# Fitting a minibinder to a DUF306 protein, swap by swap

The surface this binder covers is mostly loop, with a short stretch of strand alongside. It belongs to a DUF306 domain-containing protein from Actinomycetes, and it offers a mix of charged side chains, hydrophobic side chains and exposed backbone.

Target sequence: MSTPARTDVVGRWLPEGGPPRAFLELRDNGDLAGHDGCNRFGGQQWSLDGKKVVTSGARVSTLMACPDVDTWLGQATTFVWDDGHLRAVGPDGTDLGVLLTDPD

Starting minibinder, 92 residues long: NEEVEEEQRDPRFRYTRRELKREVRKLKREIRRRIFRAENAGPGGLPLSEESSRDLKEILKELLQLVSDPNITYRQFRQAQQQVRLVRNQLQ

Backbone model:
């Protein structure tokens, strides 16, 4: 199993299967921001610990209501590298979904 | 005043409608002040990166839209207030 370099992780990531507006952005300066399909979020930081993208800081977000959107990305606190993908993990260790690199 | 007093009698709601409107006005002023500082800080003027400052500014603008709805509920007010508090904490 390969451990990713920081440059492998920096970039924009899209949840597999949507929702269409959702993305996670891991910036080279350590900032983390994104959109969960319903709400924009930001104000957090990230670091790489082996295969784990660990988040820190308090999440700030918008407060739209989207009852028909699965916003699982917004619940993630850790992202685990898995052969070119990131697996989103919640605060209780629950697997939430998979993120793929944004080709654009 | 009757509809305001009835709606706000639930102990989980801390304000009458009149009190809620007053508190919303205070929150709107704080949001506007923070947006103004972010727009006028210049490079390095905030303790955040340019990109993070832009993220928080966009979030504050959307929160301002939410709290400017004349039909805002107490729950929406509390949620917005919490987000503004989190922004404040990041600007320490």
């Amino acid at each position: 199993m390969s451990t990713p370099a920081r440059t492998d992780v920096v970039g924009r990531w899209l949840p597999e299967g949507g929702p269409p507006r959702a993305f996670l952005e891991l910036r080279d300066n350590g900032d983390l921001a994104g959109h969960d399909g319903c709400n924009r979020f930001g104000g957090q930081q990230w670091s790489l610990d082996g295969k784990k993208v660990v988040t820190s800081g308090a999440r700030v977000s918008t407060l739209m209501a989207c009852p028909d959107v699965d916003t699982w990305l917004g619940q993630a606190t850790t992202f685990v590298w898995d052969d070119g993908h990131l697996r989103a993990v919640g605060p209780d260790g629950t697997d939430l979904g998979v993120l793929l690199t944004d080709p654009d | 005043n009757e509809e305001v007093e009835e709606e706000q009698r639930d102990p989980r709601f801390r304000y009458t409608r009149r009190e809620l409107k007053r508190e919303v006005r205070k929150l709107k002023r704080e949001i506007r002040r923070r947006i103004f500082r972010a727009e006028n800080a210049g490079p390095g003027g905030l303790p955040l990166s340019e990109e993070s400052s832009r993220d928080l500014k966009e979030i504050l603008k959307e929160l301002l839209q939410l709290v400017s709805d004349p039909n805002i509920t107490y729950r929406q007010f509390r949620q917005a207030q919490q987000q503004v508090r989190l922004v404040r904490n990041q600007l320490q």

The binder's second helix runs from the target's Arg27 and Asp31 to the target loop carrying Val60 and Leu63. Its third helix meets that same loop and reaches the backbone of target Gly43 and Ala58.

All structures and binding effects described here are computed, not measured. Each variant is compared with its parent, the best design up to that point.

## 1. Glu51Leu and Ser52Asp

With Glu51Leu and Ser52Asp in helix 2, the design ranks far worse. In the parent, Glu51 rests against target Arg27 and Ser52 hydrogen-bonds to target Asp31. The variant has no reliably modelled position on the target, so its contacts are unknown. Putting an aspartate beside Asp31 plausibly turns a hydrogen bond into repulsion, though losing the acid near Arg27 may also matter.

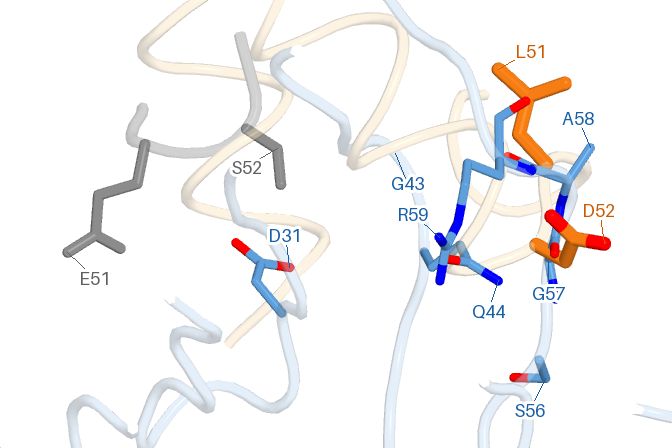
Glu51Leu and Ser52Asp laid onto the parent's pose near target Asp31 and Gly43, with old side chains gray, new ones orange and target residues blue. Only one of the repeated predictions is pictured each time, with dashes for its possible hydrogen bonds; some don't hold up in repeat predictions, and the text doesn't count them.

## 2. Lys57Leu and Gln90Lys

Combining Lys57Leu in helix 2 with Gln90Lys in helix 3 gives a variant predicted to bind better. Position 57 has no lasting target contact either way. Lys90 keeps the glutamine's hydrogen bonds to the backbone of target Gly43 and Ala58, and its long side chain also lies against target Val60. That may explain the gain, but the swaps are not tested separately. Both carry forward.

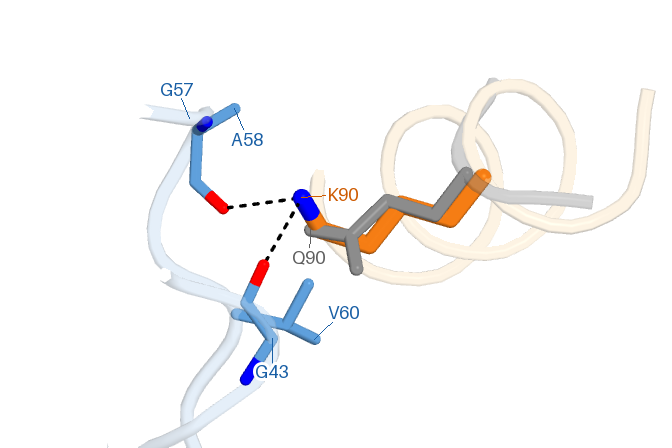
Gln90Lys with target Gly43, Gly57, Ala58 and Val60.

## 3. Leu66Phe

The single swap Leu66Phe, in helix 2, ranks better and joins the parent. Both the old and new side chains sit against target Leu63. Since the partner is unchanged, a likely explanation is that the broad aromatic ring covers this hydrophobic residue more fully.

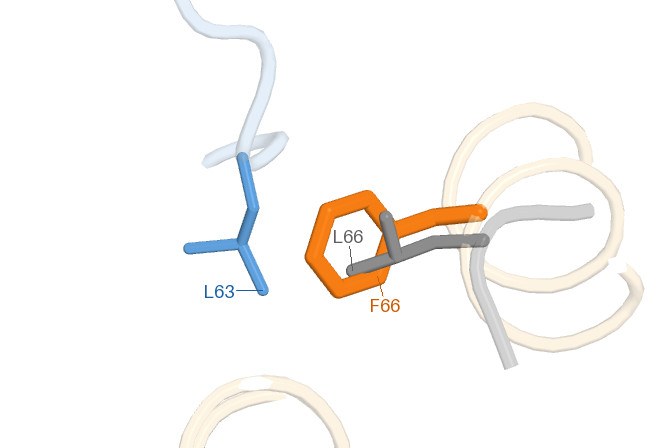
Leu66Phe beside target Leu63.

## 4. Ser49Asn

Ser49Asn, in the loop before helix 2, is predicted to bind worse, so serine stays. The parent's Ser49 hydrogen-bonds to target Asn29 and Asp31, while asparagine forms no stable contact. Both residues are polar, which suggests that this spot depends on the short reach and geometry of the hydroxyl.

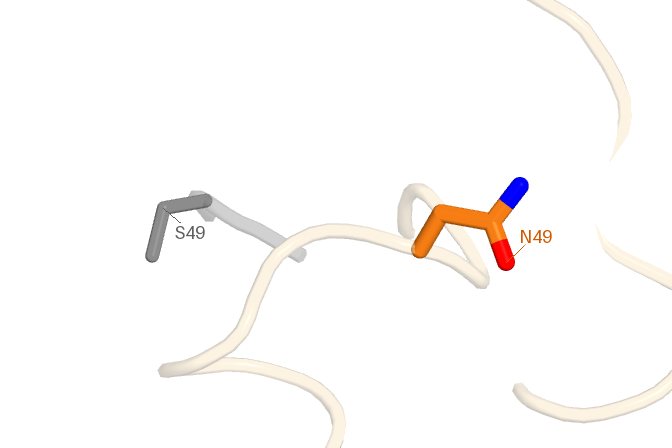
Ser49Asn, with the parent laid onto the variant's pose and no target residue near enough to draw.

## 5. Ser49Glu and Lys90His

The pair Ser49Glu and Lys90His ranks worse and is dropped. Glu49 loses the serine's bonds to target Asn29 and Asp31, perhaps because it is longer and shares the aspartate's charge. Binder Ser52 also lets go of Asp31, while binder Leu48 comes to rest on Asn29. In helix 3, His90 retains the backbone hydrogen bonds but no longer reaches target Val60. Either site could contribute to the decline.

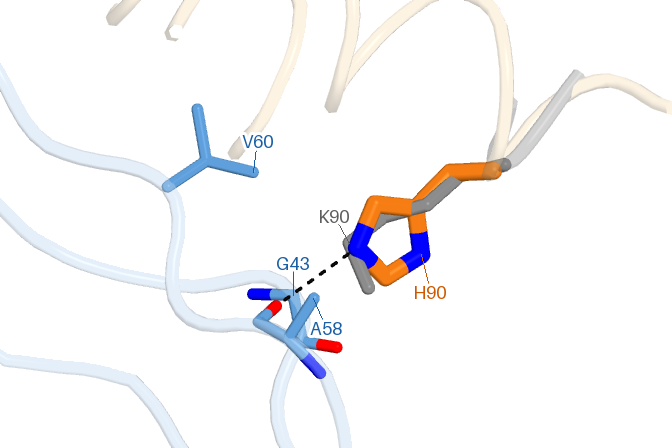
Lys90His with target Gly43, Ala58 and Val60.

## 6. Ser52Lys and Glu62Asp

Two helix 2 swaps, Ser52Lys and Glu62Asp, leave the design predicted to bind worse, and neither is kept. Lys52 replaces the serine's hydrogen bond to target Asp31 with a salt bridge and also touches target Gly43. Asp62 still meets target Thr62, but binder Glu58 stops leaning on target Arg40. An exposed salt bridge often earns little, and here it may not offset the extra bulk at 52 or the shorter reach at 62.

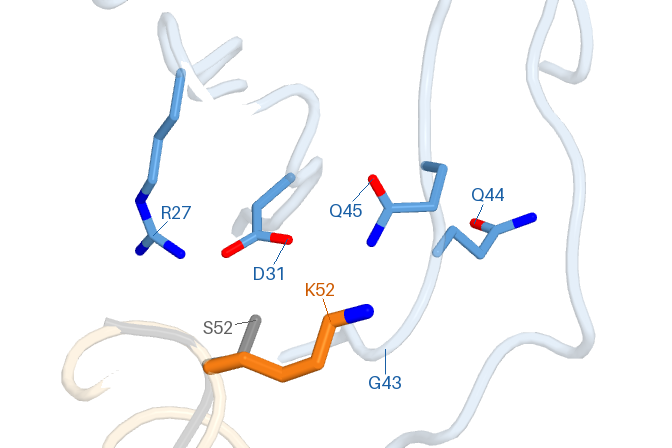
Ser52Lys near target Arg27, Asp31 and Gly43.

## 7. Gln79Trp and Ala80Val

A variant carrying Gln79Trp and Ala80Val in helix 3 ranks far worse. Trp79 stays against target Leu63 and adds a hydrogen bond to the backbone of target Ser61, while Val80 loses the alanine's glancing contact with that leucine.

Helix 2 picks up contacts with target Asn29, Ala33 and Arg40. However, binder Ser49, Leu56 and Ile59 part from target Asp31, Val60 and Thr62, respectively. The larger side chains may be shifting how the whole binder sits. The parent stands.

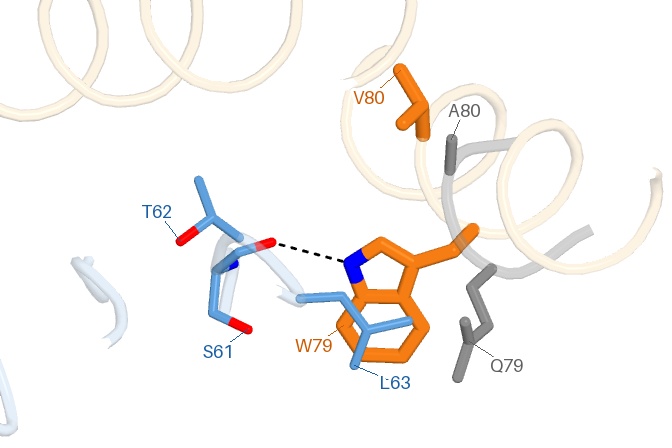
Gln79Trp and Ala80Val beside target Ser61, Thr62 and Leu63.

## 8. Ile59Tyr and Phe66Asp

Together, Ile59Tyr and Phe66Asp make a variant predicted to bind far worse, and it is set aside. In the parent's helix 2, Ile59 nestles among target Arg40, Phe41, Val60, Ser61 and Thr62, and Phe66 covers target Leu63. No dependable complex emerges for the variant. Tyrosine may be too large for the first site, and aspartate would put a charge against hydrophobic surface at the second.

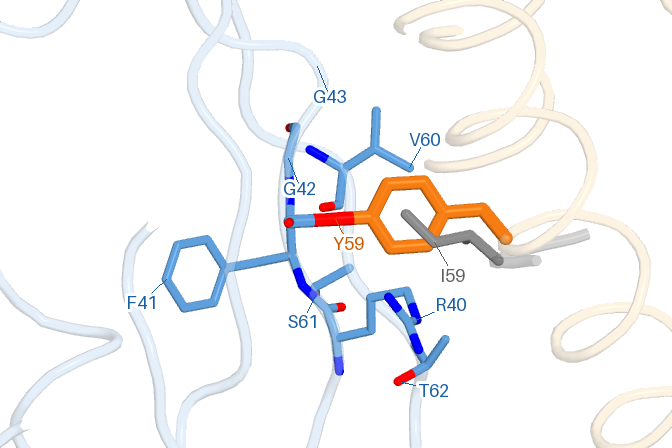
Ile59Tyr among target Arg40, Phe41, Val60, Ser61 and Thr62.

## 9. Phe66Met and Lys90Arg

The design ranks far worse with Phe66Met and Lys90Arg, so both are discarded. Met66 still contacts target Leu63, though with a flexible chain in place of a ring. Arg90 only grazes target Gly43 and Gln45, giving up the lysine's backbone hydrogen bonds and its contact with target Val60. Positive charge alone apparently does not secure those interactions, although the methionine may share responsibility for the result.

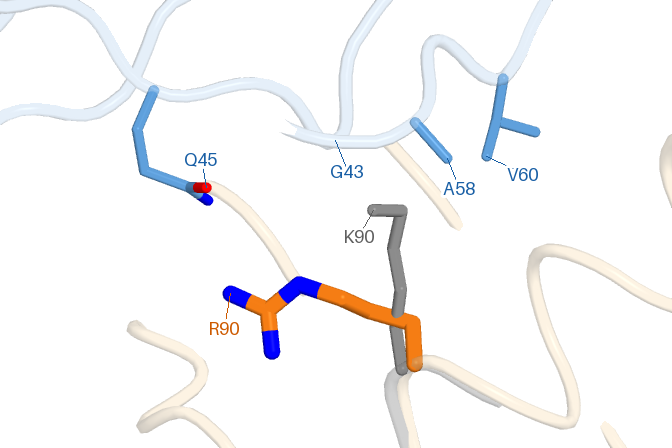
Lys90Arg with target Gly43, Gln45, Ala58 and Val60.

## 10. Leu56Glu and Leu63Phe

With Leu56Glu and Leu63Phe in helix 2, predicted binding is far worse, and the parent keeps its leucines. Binder Leu56 normally lies on target Val60, and binder Leu63 meets the target's own Leu63. The variant cannot be placed on the target with confidence. Burying a carboxylate against valine would be costly, and the ring at 63 might crowd its neighbours.

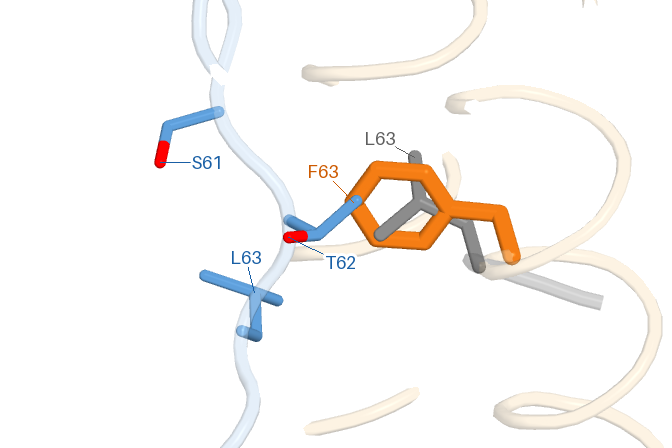
Binder Leu63Phe facing target Ser61, Thr62 and Leu63.

## 11. Ala38Ile and Glu62Gln

Ala38Ile in helix 1 and Glu62Gln in helix 2 rank better as a pair, and both pass into the parent. Neither residue at 38 keeps contact with the target. Gln62 holds the glutamate's place against target Thr62 and extends to target Met64. Elsewhere, binder Glu51 gains a hydrogen bond to target Asn29 as binder Ser52 loses its bond to target Asp31. The benefit could come from these exchanges or from an effect of Ile38 on the binder's fold.

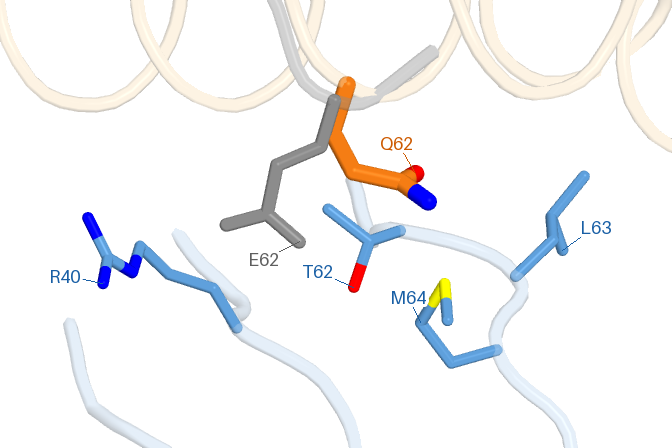
Glu62Gln with target Arg40, Thr62, Leu63 and Met64.

## 12. Ile59Ser and Phe66Leu

The variant with Ile59Ser and Phe66Leu is predicted to bind far worse and goes no further. Where isoleucine fits closely against target Phe41, Val60, Ser61 and Thr62, serine loses Phe41 and only brushes the rest. Leu66 still touches target Leu63, but binder Gln79 no longer does. Binder Ser52 regains target Asp31 and Lys90 settles against target Ala58, without rescuing the design. Both swaps probably cost something, since one leaves a gap and the other undoes variant 3.

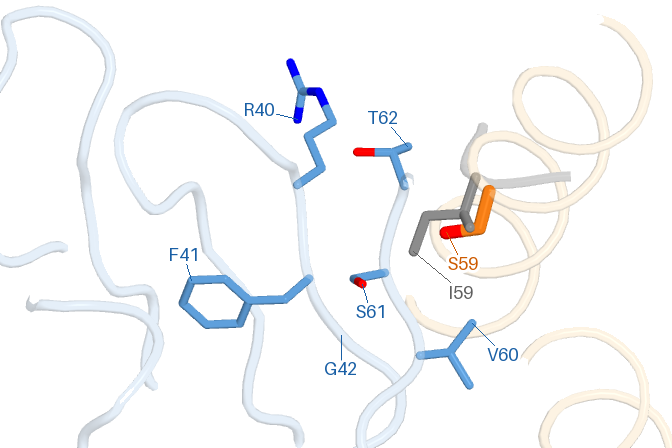
Ile59Ser among target Phe41, Val60, Ser61 and Thr62.

## 13. Glu2Arg and Gln62Glu

Glu2Arg and Gln62Glu leave the ranking about the same, and the parent is retained. Position 2, in the binder's opening loop, has no persistent target contact before or after. Returning to glutamate at 62 keeps target Thr62 but loses target Met64. The flat result cautions against crediting the Met64 contact alone for the gain in variant 11.

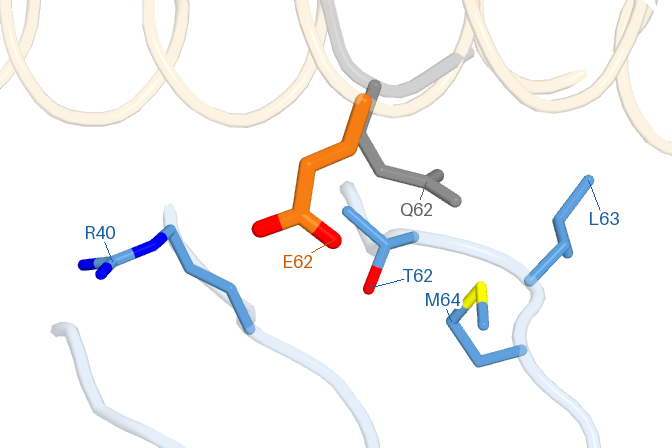
Gln62Glu near target Arg40, Thr62, Leu63 and Met64.

## 14. Leu56Val and Leu63Lys

After the swaps Leu56Val and Leu63Lys, the design ranks far worse, so neither carries forward. The shorter Val56 hardly reaches target Val60. Lys63 hydrogen-bonds to the backbone of target Ser61 but abandons target Leu63. Binder Gln83 and Leu86 now touch Val60, with Leu86 also meeting target Ala58, while binder Gln62 loses target Met64. The new contacts seem a poor substitute for the hydrophobic fit of the leucines.

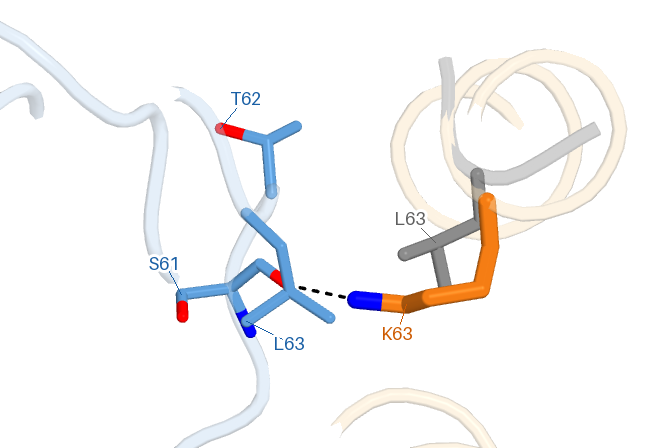
Binder Leu63Lys facing target Ser61, Thr62 and Leu63.

## 15. Leu56Met and Gln62Thr

A variant with Leu56Met and Gln62Thr is predicted to bind about as well as the parent, which stays in place. Met56 preserves the contact with target Val60 and adds target Gly42. Thr62 in the binder still meets target Thr62 and Met64, though binder Glu51 loses its bond to target Asn29. Methionine may suit position 56 because it offers both hydrophobic character and enough length.

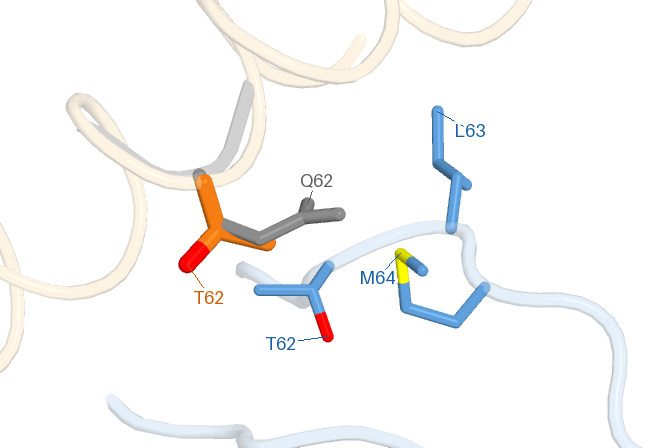
Binder Gln62Thr beside target Thr62, Leu63 and Met64.

## 16. Lys90His

On its own, Lys90His ranks about level with the parent and is not adopted. Histidine lies against target Gly43 and Ala58 and keeps the backbone hydrogen bond to Ala58. It gives up the bond to Gly43 and the contact with target Val60, so neither looks essential. This points to Ser49Glu as the likelier problem in variant 5, although the parent has changed since then.

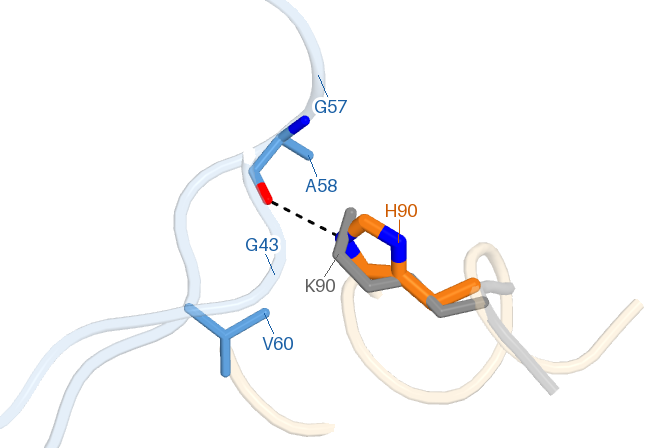
Lys90His with target Gly43, Gly57, Ala58 and Val60.

## 17. Gln82Glu

Predicted binding is essentially unchanged by Gln82Glu in helix 3, and the parent keeps its glutamine. Neither side chain engages the target consistently, so the added negative charge presumably has little to act on.

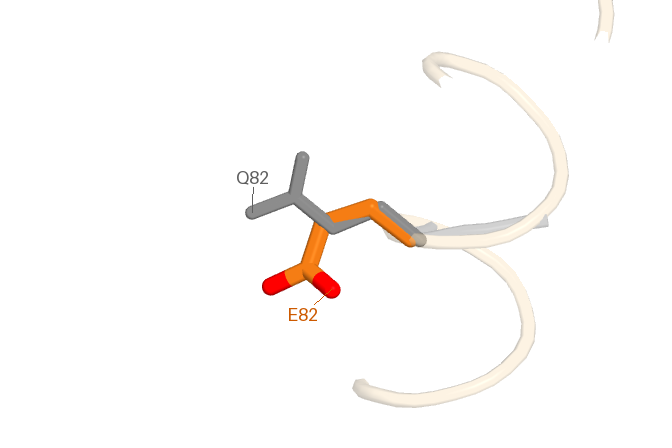
Gln82Glu, with no target residue close enough to show.

## The best design and what this target wants

The best design overall is variant 11, which carries Ala38Ile, Lys57Leu, Glu62Gln, Leu66Phe and Gln90Lys. It ranks far better than the start, and its interface is predicted with confidence.

Final sequence: NEEVEEEQRDPRFRYTRRELKREVRKLKREIRRRIFRIENAGPGGLPLSEESSRDLLEILKQLLQFVSDPNITYRQFRQAQQQVRLVRNKLQ

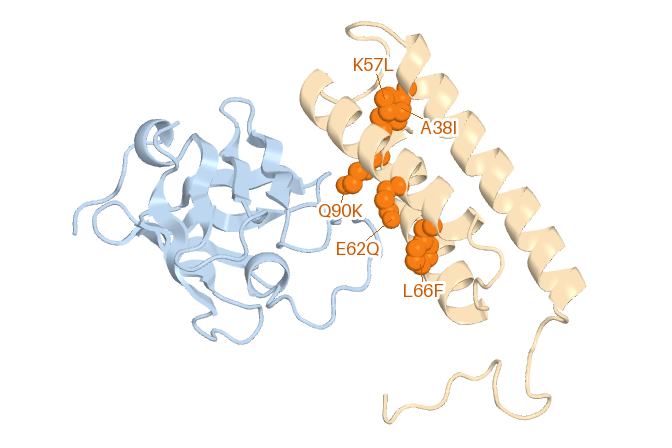
The final complex, with the target pale blue, the binder pale orange and side chains that differ from the start as orange spheres.

The predictions favor a hydrophobic stripe along binder helix 2, matched to the target loop from Val60 to Leu63. That means leucine or methionine at binder position 56, isoleucine at 59, leucine at 63 and phenylalanine at 66. Phe66 has the cleanest evidence, as the others are varied only in pairs.

Polar contacts flank the stripe. At one end, the favored design has small serines at 49 and 52 near target Asp31, and Glu51 bonded to target Asn29. Binder Asp55 and Glu58 form salt bridges with target Arg27 and Arg40, though neither is varied. Position 62 accepts glutamine, glutamate or threonine.

On helix 3, lysine or histidine at 90 can hydrogen-bond to the target's backbone at Ala58, and Gln79 helps cover target Leu63. Binder Gln83 and Val87, also never varied, meet the target's Ser61 backbone and Val60, respectively.

The predictions argue against charges within the stripe, a much smaller or larger residue at 59, longer side chains at 49, an acid at 52, added bulk at 79 and 80, and arginine at 90. Most of these warnings come from paired swaps. Across the series, a new hydrogen bond or salt bridge tends not to pay when it disturbs the fit around it.